# Variants of an antibody Fv against RQC P-site tRNA stabilizing factor

The target was RQC P-site tRNA stabilizing factor from Desulfurellales, possibly a single domain of it: MRLDQFLKETRIIKRRTLAKQMCDEGFVLINSKKAKASYEVKIGDIIDIYFKQKKIKYRIESIPQKGTRKNEASEYYTLLGEEYYE

The starting Fv, numbered sequentially along each chain, was: VH: QVQLVESGGGVVRPGRSLRLSCAASGFTSSKYSMNWVRQAPGKGLEWVAYISRRGKRKYYRDSVKGRFTISRDDSKNTLYLQMNSLRTEDTAVYYCARGLHSKRRGRTIDIGMDVWGLGTTVTVSS VL: DIVMTQSPLSLSVTPGEPASISCRSSQSLDFGDDSAELDWYLQKPGHSPQLLIYLASNRFSGVPDRFSGSGSGTEYTLKISRVEAEDVGVYYCMQSLMVPDTFGQGTKLEIK

In silico complex, binder last:
């Protein structure tokens, strides 16, 4: 599954176009490295998402099938934490 | 008395430059993030630029990126906006605004813009 | 960009009556345990904006307790329990989660 699709299906980023934009602009890292929107995600990958004043870290626990339900979205990842830059 | 006063607005033709200043008084500006927010005539508010405390993090809206530069001189308690290659779409009242911050888990976060200046008018027309 | 959509864009209220303004974001604004980075501002006629609510639900110092903010995810609400004449102006929500910071279109509040 593409990284931008994973972010959308799991509702971490609700719009796929926004997820793609954030990847293209370098705000999404996989295992501490800048990742393209087309990156194929793997179980155990660490996602860092850089927001304006904080980063949020997730671990991928499983890869969703197409059509993830709203209340099942968080079953595919663990929120590891958030860290404010200053 | 905490106060922000903008200056440097004016009427210019497209392609020209202006430098806006925002003089802070009544507080130590180096302890606060700062913003520029603009409002075109008859329109809503539009965020333009942000600079962190100490000036290490700067952000811009895409339509001004590469043309506008936010900066601060904390020894003068002053915020600046250098506006190059001005376009008619940049016509607006420009406000400077102080970032309100709080601690969360031992970190400083911005939680709003608590002090605003009166604005300075920039008109870009042929 | 996160799009902030306000509803209604205009309202006219009899003094003493309640008012409610909604703000919908194109992206969830809350993550983990933290409150949403969502502000409410009032711009009175002829004035600069002033902060009312920060982090979705916290009243800024000096803001009357008739103002309250609530919401989570993509839906946020500003309520005024009893509208007074001094509340006239344009209300804006704003998110600061992602660059660029974005405002809603504004909601003009008028007195009948």
């Amino acid at each position: 599954m593409r990284l931008d699709q994973f972010l959308k299906e799991t509702r971490i980023i609700k719009r796929r176009t926004l997820a793609k934009q954030m990847c293209d602009e370098g705000f999404v890292l996989i295992n501490s490295k800048k990742a393209k929107a087309s990156y194929e995600v793997k179980i155990g990958d660490i996602i860092d998402i850089y927001f304006k004043q904080k980063k949020i870290k997730y671990r991928i626990e499983s890869i969703p099938q197409k059509g993830t339900r709203k209340n099942e979205a968080s079953e595919y990842y663990t929120l590891l934490g958030e860290e404010y830059y200053e | 008395q905490v106060q922000l006063v903008e200056s440097g607005g004016g009427v210019v033709r497209p392609g020209r430059s202006l430098r806006l200043s925002c003089a802070a008084s009544g507080f130590t500006s180096s302890k606060y993030s700062m913003n520029w927010v603009r409002q075109a005539p008859g329109k809503g508010l539009e965020w333009v630029a942000y600079i962190s405390r100490r000036g290490k993090r700067k952000y811009y809206r895409d339509s001004v990126k590469g043309r506008f530069t936010i900066s601060r001189d904390d020894s003068k308690n002053t915020l600046y906006l250098q506006m190059n290659s001005l376009r008619t779409e940049d016509t607006a009242v420009y406000y400077c605004a102080r970032g309100l911050h709080s601690k969360r888990r031992g970190r400083t976060i911005d939680i709003g813009m608590d002090v605003w200046g009166l604005g300075t008018t920039v008109t870009v027309s042929s | 960009d996160i799009v902030m959509t306000q509803s209604p864009l205009s309202l006219s209220v009899t003094p003493g009556e309640p008012a409610s303004i909604s703000c919908r974001s194109s992206q969830s604004l809350d993550f983990g345990d933290d409150s949403a980075e969502l502000d409410w501002y009032l711009q009175k006629p002829g004035h600069s904006p002033q902060l009312l609510i920060y982090l979705a639900s916290n009243r800024f110092s000096g803001v009357p307790d008739r103002f309250s903010g609530s919401g989570s995810g993509t839906e946020y609400t500003l309520k005024i329990s009893r509208v007074e004449a001094e509340d006239v102006g344009v209300y804006y929500c704003m998110q600061s989660l992602m660059v660029p910071d974005t405002f809603g279109q504004g909601t003009k509040l008028e007195i009948k």

All structures were computed rather than measured, and every verdict on binding is a prediction drawn from a modeled interface.

## VH T108S

Trimming this CDR-H3 threonine to serine left the ranking about level with the starting design, which remained the incumbent. T108 had shared a main-chain hydrogen bond with target E86, whereas S108 made no lasting contact. New contacts elsewhere, including VL F31 against target I12, may have offset the loss.

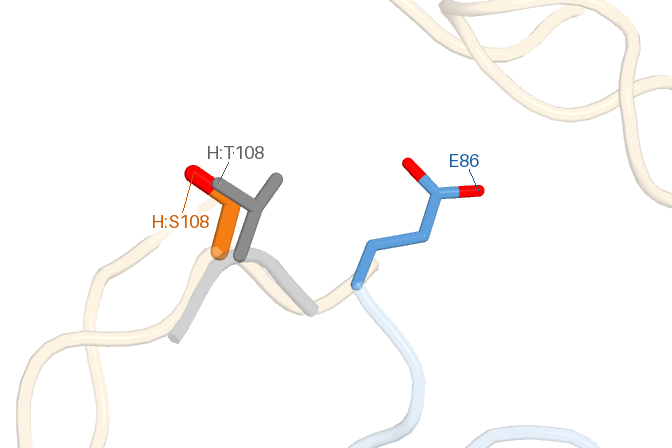
VH T108S beside target E86, with the old side chain in gray, the new one in orange and the target in blue. The close-ups each come from a single predicted structure, whose polar contacts are dashed; the description keeps to bonds found in a majority of the models.

## VL M98Y

Tyrosine at this CDR-L3 position made no appreciable difference to the prediction and was not kept. Like methionine, it lay against target L18, M22 and F51. This hydrophobic patch apparently had room for a ring, but the hydroxyl found no hydrogen-bond partner on the target.

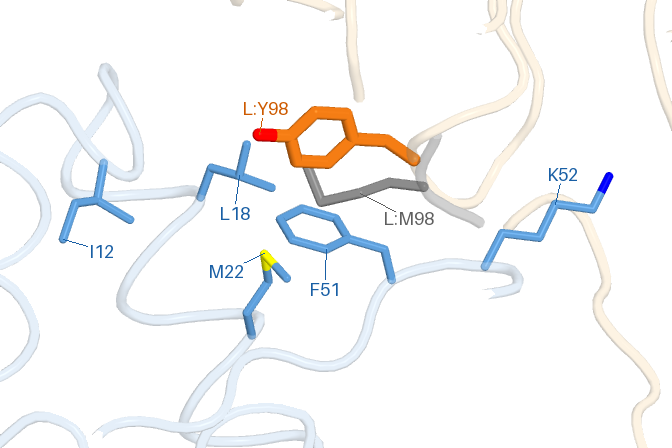
VL M98Y among target I12, L18, M22, F51 and K52.

## VL D33K

Reversing this CDR-L1 charge ranked far better, and the variant became the incumbent. Both aspartate and lysine only grazed target E82, so no direct salt bridge explained the gain. Longer-range electrostatics was a likelier cause, since the mutation made an acidic loop less negative where it faced the target's acidic C-terminal stretch. Contacts there also rearranged, with VH R107 replacing VH R53 as the salt-bridge partner of target E86.

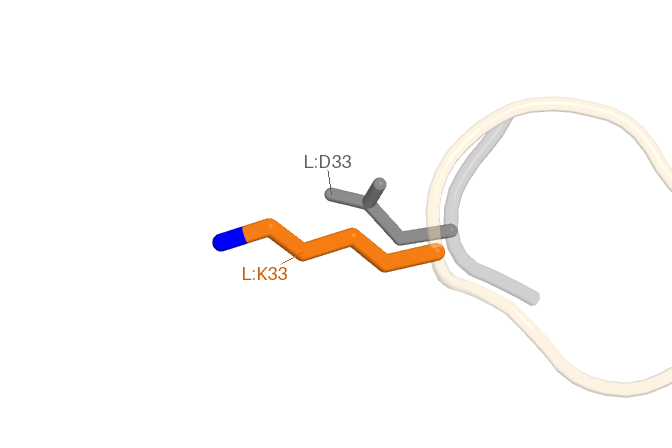
VL D33K, with no target residue near enough to be drawn.

## VH D110N

The change from aspartate to asparagine in CDR-H3 came out far behind the incumbent. Either residue hydrogen-bonded to target Q53 through its own backbone, so the direct contact did not explain the drop. Elsewhere, VL E37 lost its hydrogen bond to Q53 and VH R107 left target Y84. The carboxylate may have helped organize this arginine-rich loop.

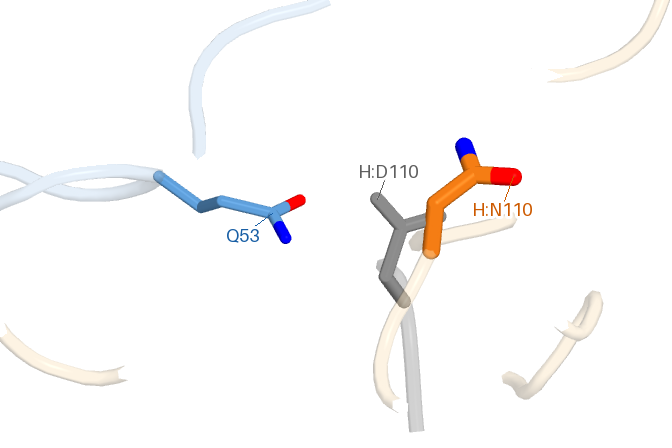
VH D110N next to target Q53.

## VH R53W, VH R107Q and VL E37L

Together, these mutations in CDR-H2, CDR-H3 and CDR-L1 ranked much worse. VH W53 gained packing and a hydrogen bond with target E86, but VH Q107 gave up the arginine's salt bridge to that residue while staying against target Y84. VL L37 lost the glutamate's hydrogen bond to target Q53 and its salt bridge to target K54. The lost charge pairs were plausible causes, though this variant could not apportion the blame.

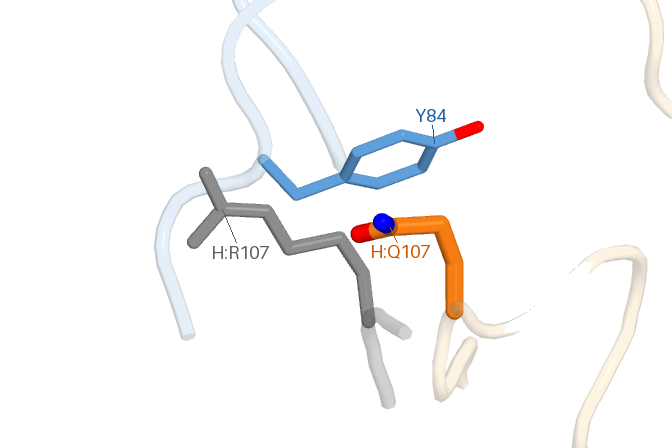
VH R107Q near target Y84, with the old binder laid onto the new pose.

## VH Y50E

Glutamate in place of this CDR-H2 tyrosine was expected to hurt badly. Y50 had rested against target K52, and E50 formed a salt bridge with it instead, while VH Y59 lost its hydrogen bond to the K52 backbone. Much of a lysine is hydrocarbon, and covering it with a ring was probably worth more than another charge, especially as VL D101 already supplied one.

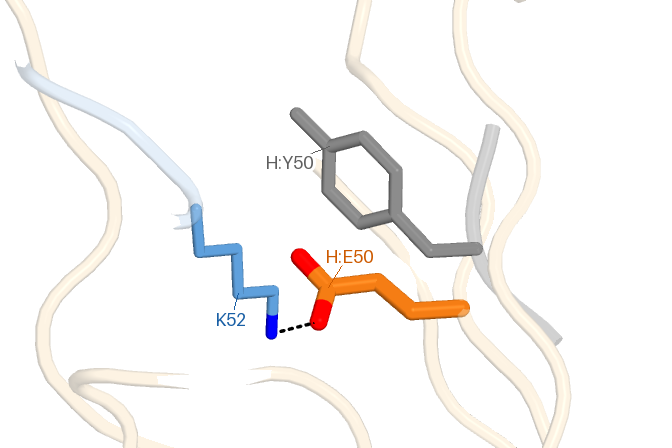
VH Y50E beside target K52.

## VL E37T

With threonine at this CDR-L1 position, the variant fell far behind in the prediction. E37 had lain against target Q53, hydrogen-bonded to it and paired with target K54. T37 merely brushed Q53, apparently lacking both the reach and the charge to do the same job.

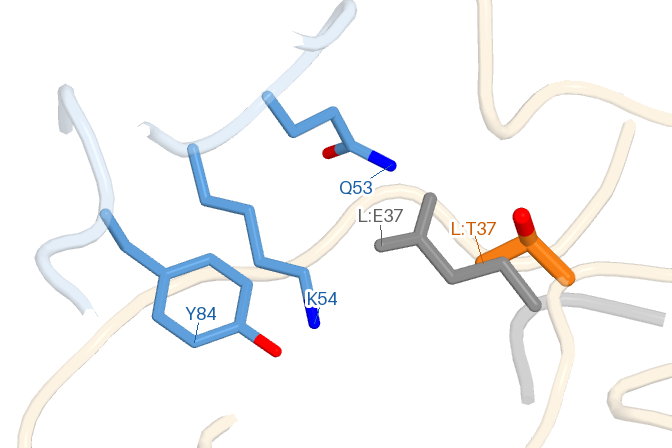
VL E37T with target Q53, K54 and Y84.

## VL E37L

Leucine at the same position, now on its own, also ranked far worse. Although closer to glutamate in size, it hardly reached target Q53 and could not pair with target K54, suggesting that the carboxylate mattered more than bulk. This mutation alone could have accounted for the earlier triple variant's poor showing.

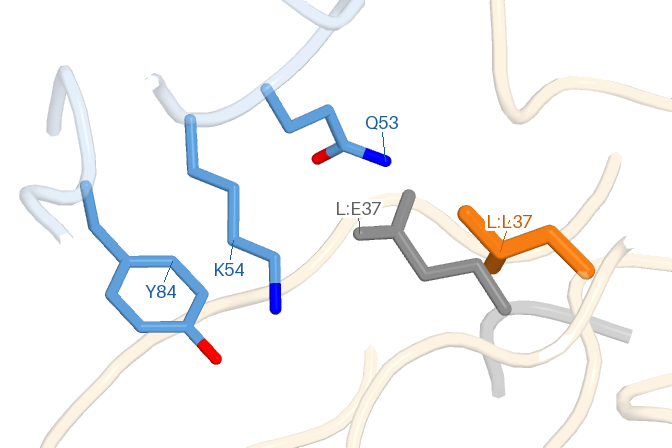
VL E37L with target Q53, K54 and Y84.

## VL F31K

Replacing this CDR-L1 phenylalanine with lysine came out far behind. The ring had sat against target F51, K54 and I56. Lysine kept F51 and I56, hydrogen-bonded to the backbone of target I12, and bonded through its own backbone to target Y58. These additions presumably could not repay the cost of placing a charge in largely hydrophobic surroundings.

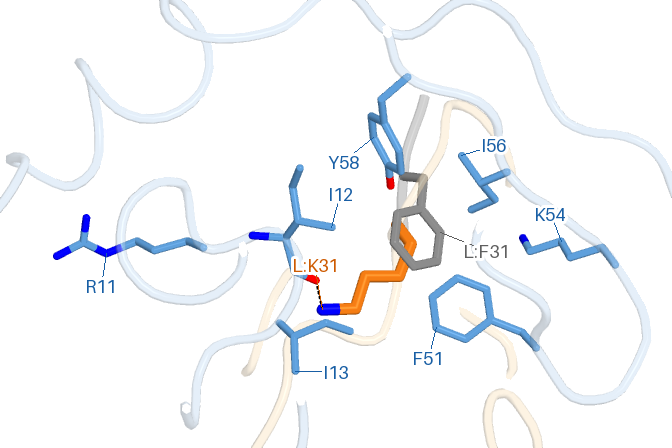
VL F31K among target residues including I12, F51, K54, I56 and Y58.

## VL V99E

Glutamate at this CDR-L3 position was expected to hurt considerably. Valine had made nonpolar contact with target K52, whereas glutamate scarcely met it and formed no salt bridge. As with VH Y50E, exchanging packing around this lysine for an extra acid appeared to be a poor trade.

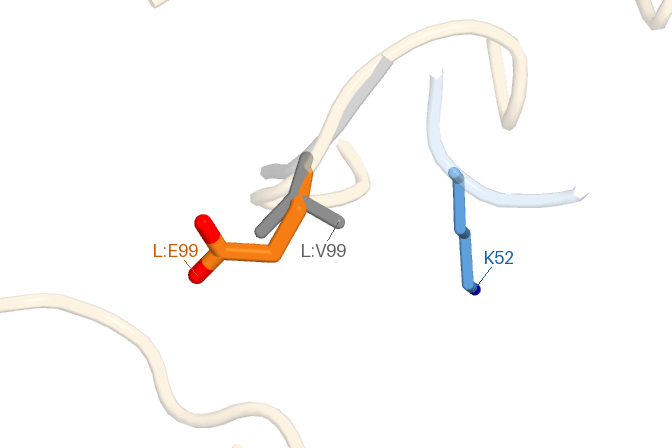
VL V99E beside target K52.

## VH R105K, VL D34V and VL L97Y

This combination ranked far below the incumbent, and the pose shifted. In CDR-H3, K105 lost the arginine's hydrogen bond to the target E82 backbone. In CDR-L1, V34 touched target I56, L79 and E82 but gave up the aspartate's hydrogen bond to target Y84. In CDR-L3, Y97 kept the leucine's contacts with target F51 and K52 and added a hydrogen bond to target K54.

VH R104 and R107 also came away from Y84. Releasing that tyrosine may have driven the loss, but no single mutation could be held responsible.

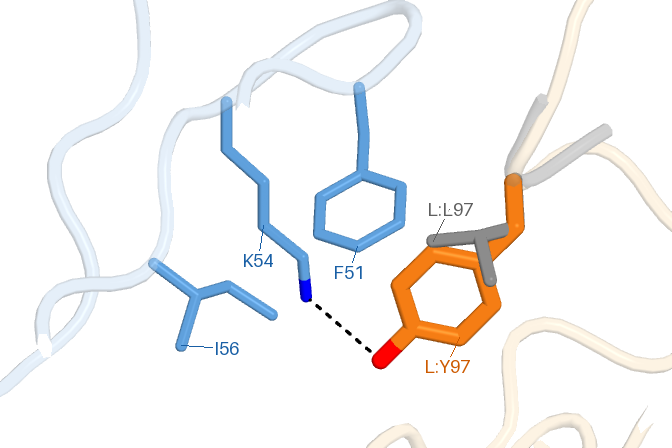
VL L97Y with target F51, K54 and I56.

## VL F31L

Leucine at CDR-L1 position 31 came out ahead and joined VL D33K in the new incumbent. It kept the contact with target F51, exchanged target K54 and I56 for I12, and made a backbone hydrogen bond to target Y58. Nearby, VL K33 settled against target L79 and bonded through its backbone to target E82.

The F31K variant had gained those same backbone bonds, so they were not sufficient. Leucine probably allowed that arrangement while keeping the site nonpolar.

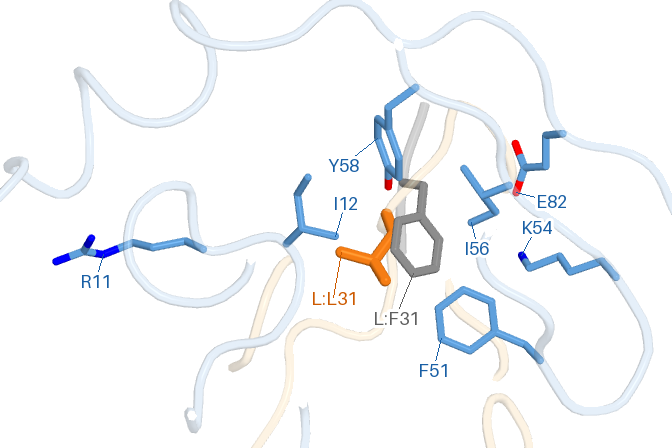
VL F31L among target residues including I12, F51, K54, I56 and Y58.

## VH D110T, VL L31Q and VL D34V

Against the new incumbent, this variant ranked much worse. VH T110 lay against target Q53 and hydrogen-bonded to it by side chain rather than backbone. VL Q31 bonded to the target I12 backbone but left target F51. VL V34 again picked up target I56 and L79, at the cost of hydrogen bonds to target E82 and Y84. Both variants containing D34V loosened the contacts around Y84, which cast suspicion on that mutation without isolating it.

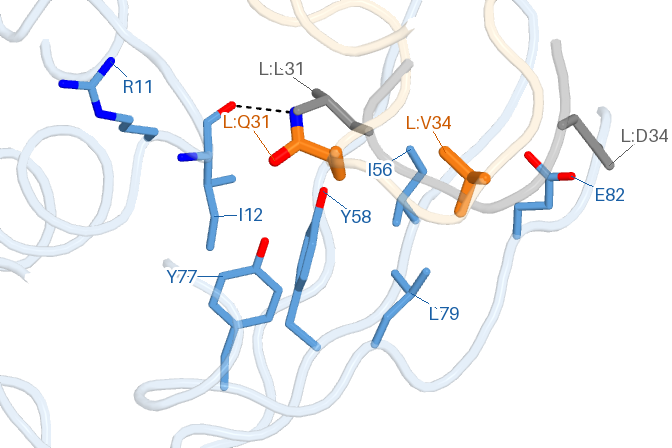
VL L31Q and VL D34V with target residues including I12, I56, Y58, L79 and E82.

## VH I109T

Threonine at this CDR-H3 position ranked worse, though the setback was less severe. Isoleucine had leaned on target Y84, and the smaller, more polar threonine held no consistent contact with the target. Loss of nonpolar cover for the ring was the simplest reading, although VL E37 also lost its hydrogen bond to target Q53.

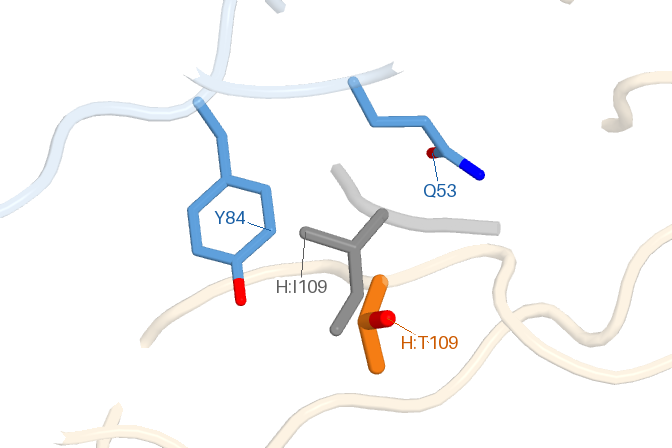
VH I109T near target Q53 and Y84.

## VL G32S

Giving this CDR-L1 glycine a serine side chain put the variant far behind. Glycine had only skimmed target I56, L79 and E82. Serine contacted E82 and hydrogen-bonded to it, but neighboring VL K33 lost its hold on both L79 and E82. The loop may have needed glycine's small size or backbone freedom to seat itself.

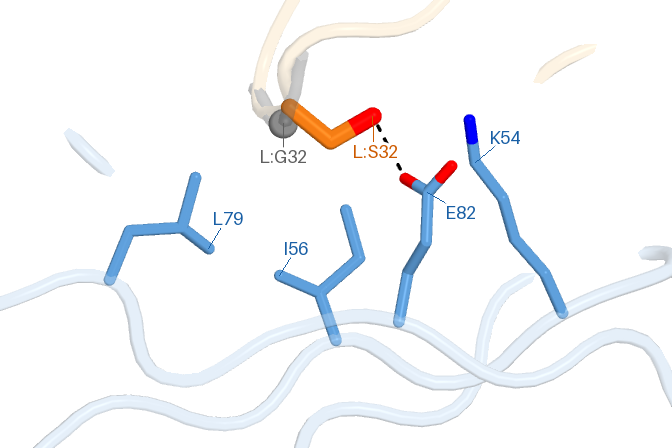
VL G32S with target K54, I56, L79 and E82.

## VL D30L, VL L31F and VL E37M

These CDR-L1 mutations together were expected to hurt greatly. Position 30 had no persistent target contact before or after. The restored F31 touched target F51 and K54 but lost I12 and Y58, and M37 forfeited the polar bonds to target Q53 and K54. The result agreed with the single mutations at VL 31 and 37 and left the effect of D30L unknown.

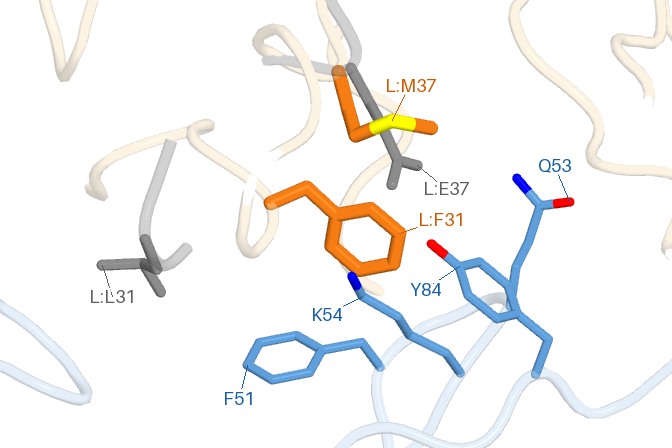
VL L31F and VL E37M with target F51, Q53, K54 and Y84, the old binder laid onto the new pose.

## VH R107K, VH I109V and VL M98F

This set of conservative mutations ranked better and became the incumbent. In CDR-H3, K107 stayed against target Y84 and E86, though without the arginine's salt bridge to target E83 or its hydrogen bond to the target Y85 backbone. VH V109 preserved the Y84 contact that the similarly sized threonine had lost. In CDR-L3, F98 kept target M22 and F51 and exchanged L18 for I13.

A closer hydrophobic fit was possible, but the contacts did not clearly explain the gain, and the credit belonged to the set as a whole.

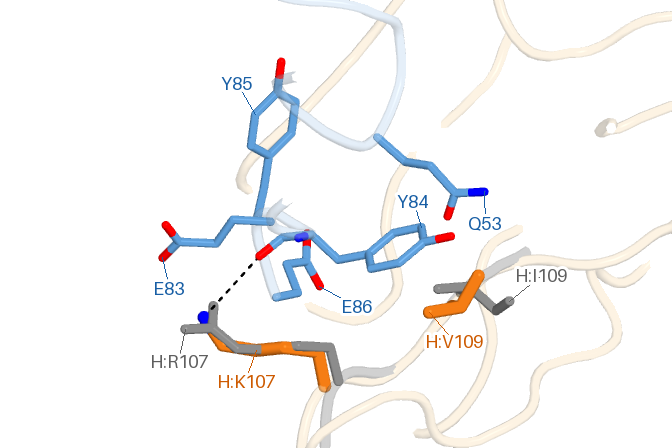
VH R107K and VH I109V with target Q53, E83, Y84, Y85 and E86.

## The final design

The best design overall carried VH R107K and I109V with VL F31L, D33K and M98F, and it ranked far better than the start. Its sequence was: VH: QVQLVESGGGVVRPGRSLRLSCAASGFTSSKYSMNWVRQAPGKGLEWVAYISRRGKRKYYRDSVKGRFTISRDDSKNTLYLQMNSLRTEDTAVYYCARGLHSKRRGKTVDIGMDVWGLGTTVTVSS VL: DIVMTQSPLSLSVTPGEPASISCRSSQSLDLGKDSAELDWYLQKPGHSPQLLIYLASNRFSGVPDRFSGSGSGTEYTLKISRVEAEDVGVYYCMQSLFVPDTFGQGTKLEIK

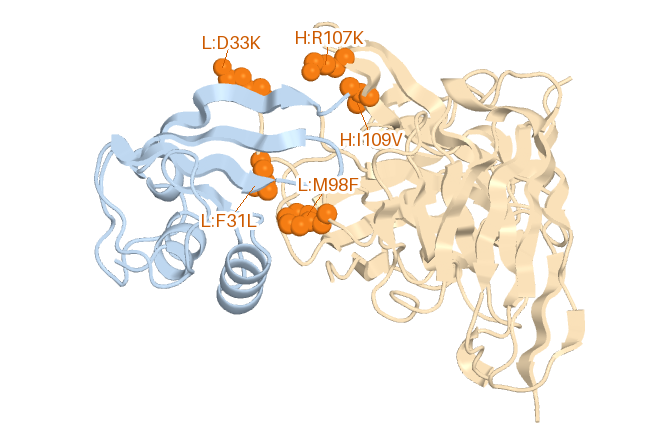
The whole final complex, with the target in pale blue, the binder in pale orange and the side chains that differ from the start as orange spheres.

## What this target wants from a binder

Along target K52, Q53 and K54, the predictions favored precisely placed acids amid close packing. VL E37 served Q53 and K54, and every variant that replaced it fell far behind. K52 paired with VL D101, which was never varied, and was best flanked by an aromatic ring at VH 50 and a small hydrophobic residue at VL 99.

On the nonpolar surface around target I12, I13, M22 and F51, they favored leucine at VL 31 and accepted methionine or an aromatic residue at VL 98.

Along the acidic stretch from target E82 to E86, they favored lysine over aspartate at VL 33, with glycine before it. The best design kept target Y84 surrounded by an aliphatic residue at VH 109, long basic side chains at VH 104 and 107, and a hydrogen bond from VL D34. Aspartate was preferred at VH 110, even though only its backbone bonded to the target.

The changes to avoid, by these predictions, were extra acids in place of packing around target K52, a charge at VL 31, a polar residue at VH 109 and a side chain at VL 32. A new hydrogen bond or salt bridge was a poor guide by itself, since several variants gained one and still ranked far worse.